# Redesigning a minibinder for a Bowmanella DUF306 protein

The target is a DUF306 domain-containing protein from Bowmanella.

Target sequence: MAGVLLSVGLLGCAQTPEQAGEGDKAPQNTLSGQWQLVELMGHPIKAEKGPNLEFNEEGRVSGFAGCNRFFGDVEVKGLSIHFGQLGATMMACPDMQIESKFMQVLEKADNYSLGNDSLSLNKARMAPLARFERVKAD

Starting binder: GVERLEFRSFEEFRRFYEKNFREELKKIKDPEGKRYFRRRYRRNMRFLEKNKKKFPELARFFDPSPRTLSAERKGGRVILYVVN

All structures and binding effects here are computed predictions, not measurements.

## p.Gly33Ala/p.Phe37Met/p.Asn44Tyr/p.Pro64Gly

On binder helix 2, Gly33 has no steady target contact, Phe37 rests against target Met90, Met91 and Ala92, and Asn44 hydrogen-bonds to the backbone of target Ala88. The binder's loop residue Pro64 grazes target Thr89 through Met91. Claim: this variant beats the starting design, our first baseline. Agree or disagree?

Result: Disagree; predicted binding is far worse, with no reliable pose. No single substitution can be blamed.

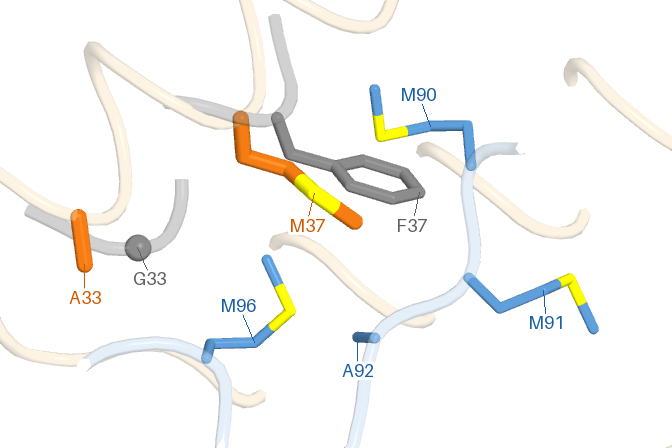
Substitutions p.Phe37Met/p.Gly33Ala near target Met90, Met91, Ala92 and Met96, with old side chains gray, new ones orange and target residues blue. These views use one predicted model apiece and draw its polar contacts as dashes; the discussion ignores those that don't recur across predictions.

## p.Phe21Val/p.Phe37Val/p.Arg40Lys/p.Phe62Tyr

Besides Phe37, this variant replaces binder Arg40, which hydrogen-bonds to the target's Leu86 backbone and contacts its Ala88 and Met90. Binder Phe21 brushes Met90, while Phe62 has no steady partner. Tighter or looser?

Result: Much looser, the prediction says. No convincing complex forms, leaving the individual effects unresolved.

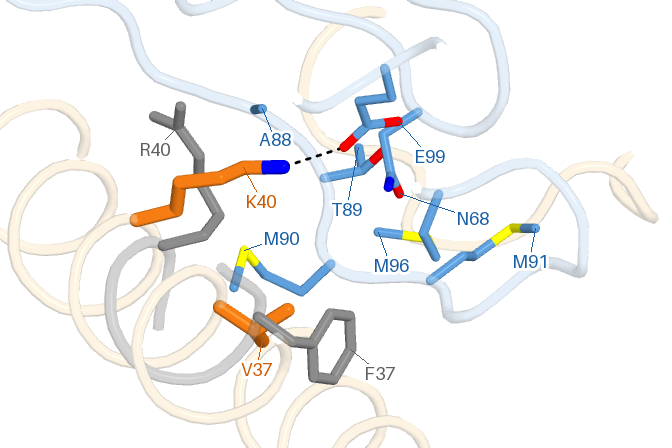
Substitutions p.Arg40Lys/p.Phe37Val near target Ala88, Met90, Met91 and Met96.

## p.Phe47Leu

Phe47, on binder helix 2, makes no lasting target contact. Does leucine damage binding?

Result: It doesn't; predicted binding improves, and this becomes the baseline. The binder shifts, and Leu47 settles against target Gln85. A smaller, branched side chain may fit here better than a rigid ring.

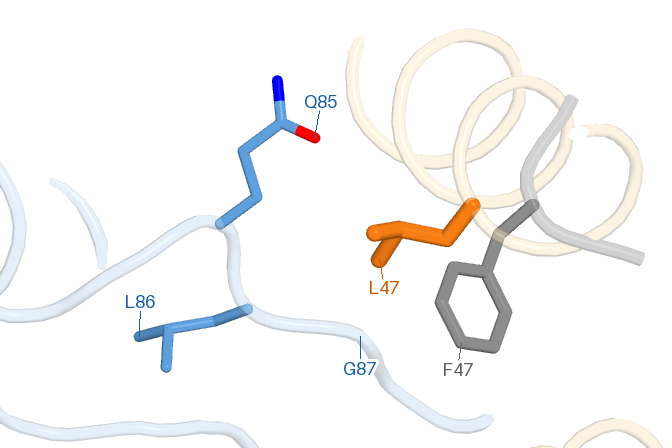
Substitution p.Phe47Leu beside target Gln85, Leu86 and Gly87.

## p.Asn20Leu/p.Phe21Trp/p.Arg39Gln/p.Tyr41Glu

Binder Phe21 now lies against target Met90, which binder Asn20 and Tyr41 only skim. Arg39 has no steady target contact. Claim: this variant outperforms the baseline. Agree or disagree?

Result: Disagree; modelled binding is far worse, and the binder cannot be placed reliably. Disturbed packing around Met90 is one possible cause.

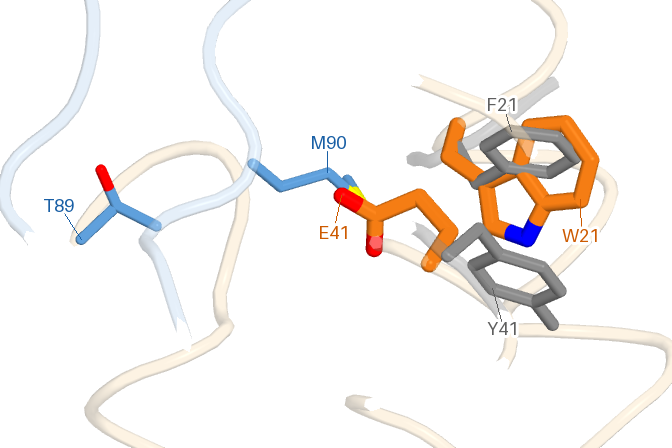
Substitutions p.Tyr41Glu/p.Phe21Trp near target Thr89 and Met90.

## p.Val83Arg

Val83 sits on binder strand 3, away from the interface. Tighter or looser with arginine?

Result: Neither, really; predicted binding is about equal, and the baseline stays. Arg83 makes no steady contact either, which probably explains the tolerance.

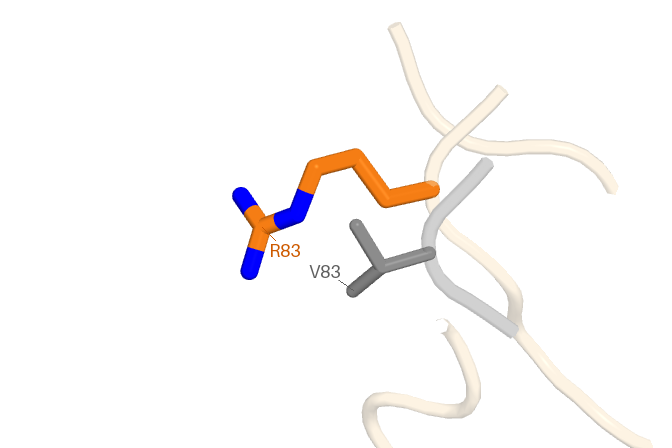
Substitution p.Val83Arg, with the old binder overlaid on the new pose and no target residue close enough to draw.

## p.Arg40Glu

From binder helix 2, Arg40 hydrogen-bonds to the target's Leu86 backbone and leans on its Met90. Does reversing the charge damage binding?

Result: It does; predicted binding suffers badly, with no dependable pose. Glutamate is shorter and cannot donate a hydrogen bond to a backbone carbonyl, so it probably cannot replace this anchor.

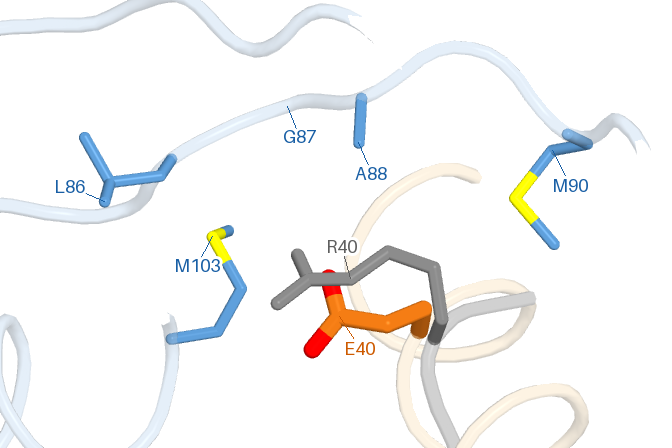
Substitution p.Arg40Glu near target Leu86, Ala88, Met90 and Met103.

## p.Phe37Tyr

Binder Phe37 nestles among target Met90, Met91 and Met96. Claim: tyrosine makes a better binder. Agree or disagree?

Result: Disagree; it is predicted to bind worse. Tyr37 hydrogen-bonds to the Met90 backbone and still contacts Met90 and Met91, but loses Met96, while binder Phe21 loses its packing against Met90. The new bond apparently does not repay the lost hydrophobic contact.

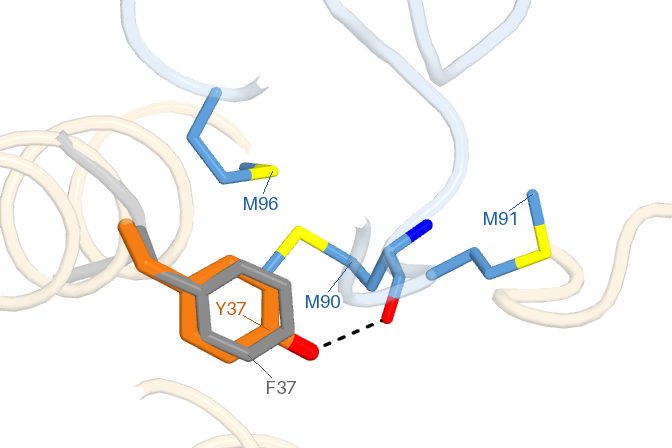
Substitution p.Phe37Tyr among target Met90, Met91 and Met96, with the old binder overlaid on the new pose.

## p.Asn44Asp

Binder Asn44 hydrogen-bonds to the backbone of target Ala88. Tighter or looser with the similarly shaped aspartate?

Result: Far looser in the prediction, which finds no trustworthy pose. Aspartate trades the amide's hydrogen-bond donor for a negative charge, probably a poor match for a backbone carbonyl.

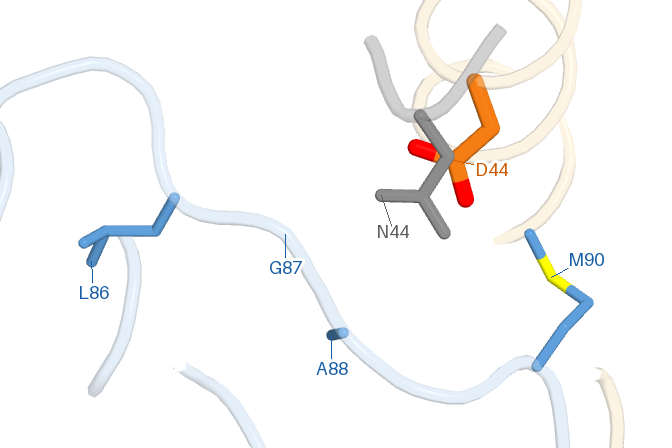
Substitution p.Asn44Asp near target Leu86, Gly87, Ala88 and Met90.

## p.Leu47Asn

Binder Leu47 rests against target Gln85. Does polar asparagine harm binding?

Result: It does; computed binding weakens. The pose shifts, and Asn47 only grazes target Gln85 and Leu86. Although glutamine is polar, this spot seems to reward leucine's nonpolar bulk.

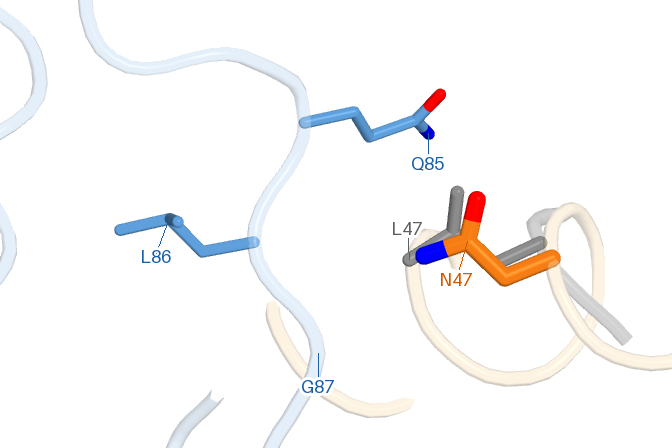
Substitution p.Leu47Asn beside target Gln85, Leu86 and Gly87.

## p.Arg39Gln/p.Leu47Tyr/p.Phe61Leu/p.Pro64Lys

In the binder, Arg39 has no steady partner, Leu47 meets target Gln85, Phe61 on helix 3 contacts target Phe71 and Gly87, and Pro64 brushes target Thr89. Claim: this variant improves on the baseline. Agree or disagree?

Result: Disagree; expected binding is worse. Tyr47 contacts target Phe71, Leu86 and Gly87, Leu61 keeps only Phe71, and Lys64 reaches target Arg69. Binder Tyr17 and Asn20 gain hydrogen bonds to the target backbone at Ala88 and Met90, respectively. These contacts don't readily explain the decline.

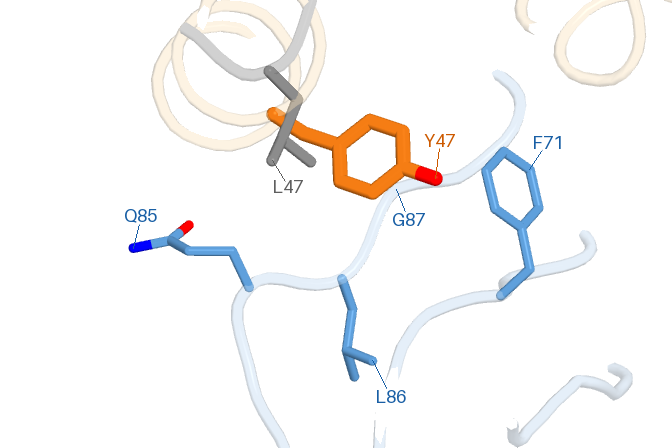
Substitution p.Leu47Tyr near target Phe71, Gln85, Leu86 and Gly87.

## p.Asn44Tyr

Binder Asn44, partner of the target's Ala88 backbone, becomes tyrosine again, this time alone. Tighter or looser?

Result: Much looser, as modelled, with no credible pose. The ring is probably too large to reproduce asparagine's hydrogen bond. This substitution could by itself account for the first variant's decline.

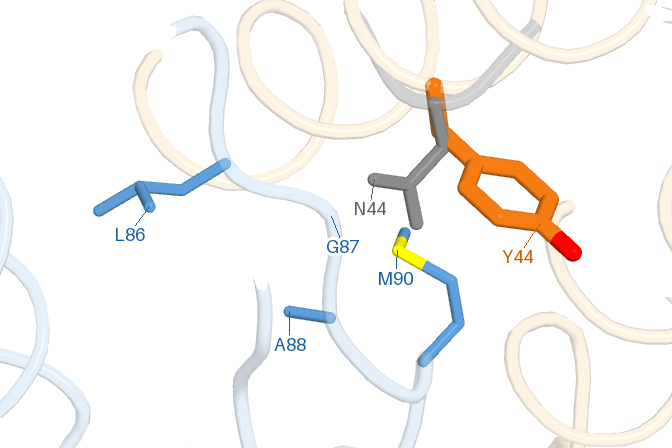
Substitution p.Asn44Tyr near target Leu86, Gly87, Ala88 and Met90, with the variant overlaid on the earlier pose.

## p.Phe21Tyr/p.Arg43His/p.Asp63Ser/p.Val83Arg

Binder Phe21 contacts target Met90, and Arg43 on helix 2 forms a salt bridge with target Glu107. Binder Asp63 and Val83 lack steady contacts. Does this combination damage binding?

Result: It doesn't; predicted binding improves despite the lost salt bridge, and all four substitutions join the baseline. Tyr21 lightly touches target Met90, His43 skims target Gln85 and Leu86, Ser63 brushes target Thr89 and Met90, and Arg83 stays clear.

Binder Asn20 gains a hydrogen bond to the Met90 backbone, and binder Pro66 meets target Asn68. These indirect gains may help, but no single substitution can take credit.

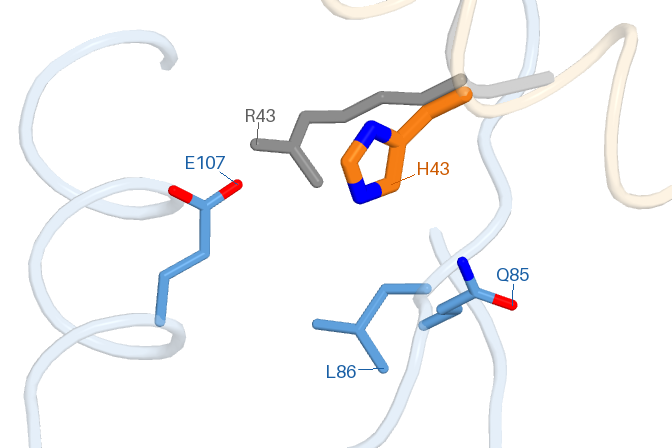
Substitution p.Arg43His near target Gln85, Leu86 and Glu107.

## p.Tyr41Leu

Tyr41, on binder helix 2, makes only glancing contact with target Met90. Claim: leucine serves better. Agree or disagree?

Result: Disagree; predicted binding is far worse. Leu41 has no steady target contact. Binder Tyr17 loses Met90, and binder Glu24 and Ile28 lose their packing against target Ala92. Glu24 picks up Met90, while binder Tyr36 gains target Gln104 and a hydrogen bond to target Glu107. The rearrangement suggests that Tyr41's ring supports the interface from behind.

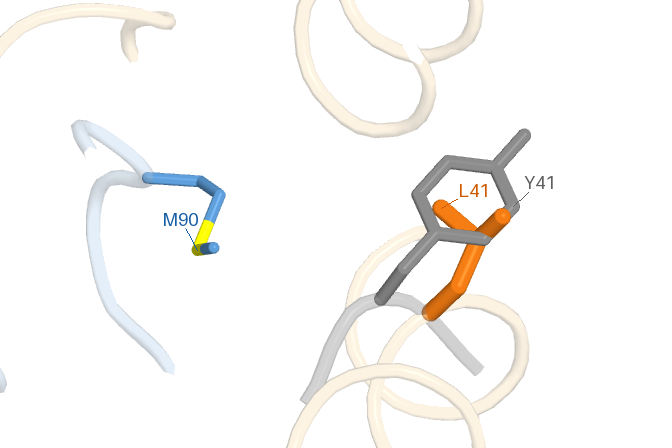
Substitution p.Tyr41Leu near target Met90.

## p.Phe62His

Phe62, on binder helix 3, now sits against target Phe71. Tighter or looser with histidine?

Result: Looser, by prediction. His62 contacts target Gly87 instead. Binder Asn20 loses its hydrogen bond, and binder Glu24 and Arg40 lose packing against target Ala92 and Ala88, respectively. The smaller, more polar ring is probably a poorer partner for Phe71.

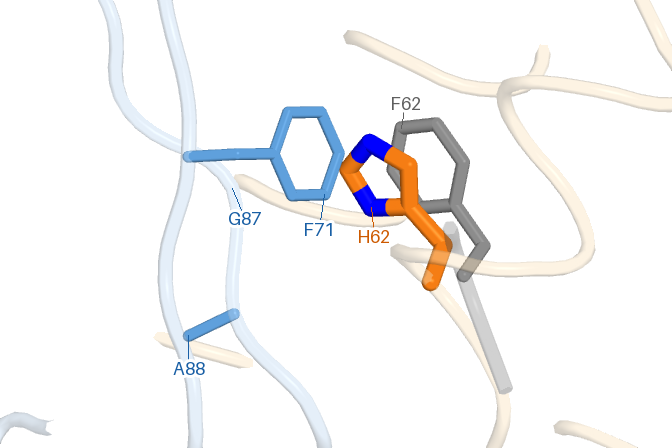
Substitution p.Phe62His near target Phe71, Gly87 and Ala88.

## p.Tyr17Met

Tyr17, on binder helix 1, lies against target Met90. Does methionine harm binding?

Result: It doesn't; modelled binding improves, making this the baseline. Met17 keeps the Met90 contact, while binder Arg40 loses its packing against target Ala88. The contacts alone don't explain the gain, though a flexible, nonpolar chain may fit Met90 more closely.

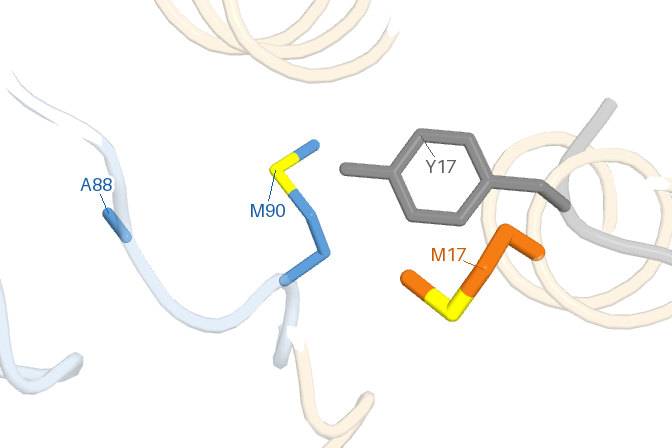
Substitution p.Tyr17Met near target Ala88 and Met90.

## p.Arg40Leu

Binder Arg40 still hydrogen-bonds to the target's Leu86 backbone and contacts its Met90. Claim: leucine beats the baseline. Agree or disagree?

Result: Disagree; computed binding is far worse. Leu40 contacts target Ala88 and Met90, and binder Arg39 gains a salt bridge with target Glu107. However, the Leu86 hydrogen bond disappears, as does a backbone hydrogen bond between binder Pro64 and Met90. Packing alone apparently cannot replace arginine's polar tip.

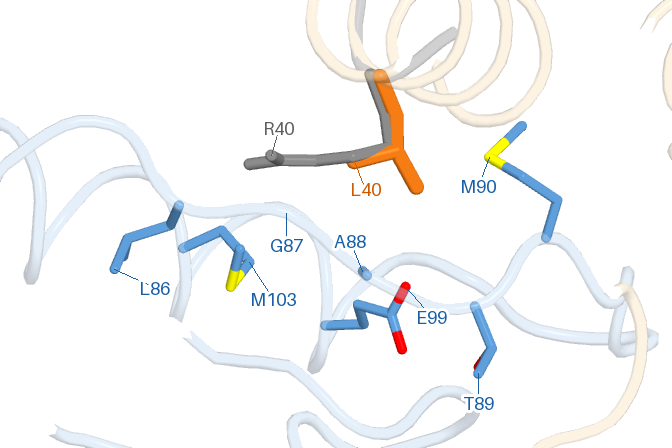
Substitution p.Arg40Leu near target Leu86, Ala88, Met90 and Met103.

## What this target wants from a binder

The best design carries p.Tyr17Met/p.Phe21Tyr/p.Arg43His/p.Phe47Leu/p.Asp63Ser/p.Val83Arg. It is predicted to bind far better than the start, with a confidently modelled interface.

Final binder: GVERLEFRSFEEFRRFMEKNYREELKKIKDPEGKRYFRRRYRHNMRLLEKNKKKFPELARFFSPSPRTLSAERKGGRVILYVRN

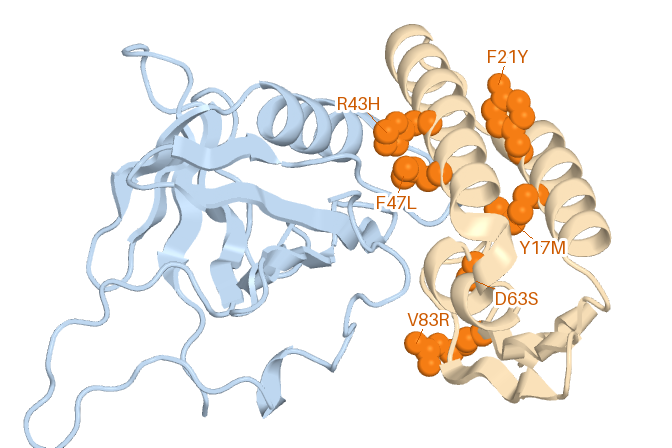
The final complex, with the target pale blue, the binder pale orange and side chains that differ from the start as orange spheres.

The predictions favor a binder that grips the target loop from Gln85 to Ala92 by its backbone. Binder Arg40 and His43 hydrogen-bond to target Leu86, Asn44 to target Ala88, Asn20 to target Met90 and Glu24 to target Ala92. The binder's own backbone at Pro64 bonds to target Met90 and Met91. Position 40 appears to need a long hydrogen-bond donor, and position 44 a compact amide.

Around those bonds, the predictions favor nonpolar packing: flexible Met17 against target Met90, Phe37 among the target's methionines, medium-sized Leu47 against target Gln85, and aromatic Phe61 and Phe62 against target Phe71. Binder Tyr36 covers the target helix from Met96 to Met103, though alternatives there are untested.

They disfavor glutamate or leucine at binder position 40, aspartate or tyrosine at 44, and added polarity at 37, 47 or 62. They also favor keeping Tyr41, a reminder that a residue with little direct contact can still matter greatly.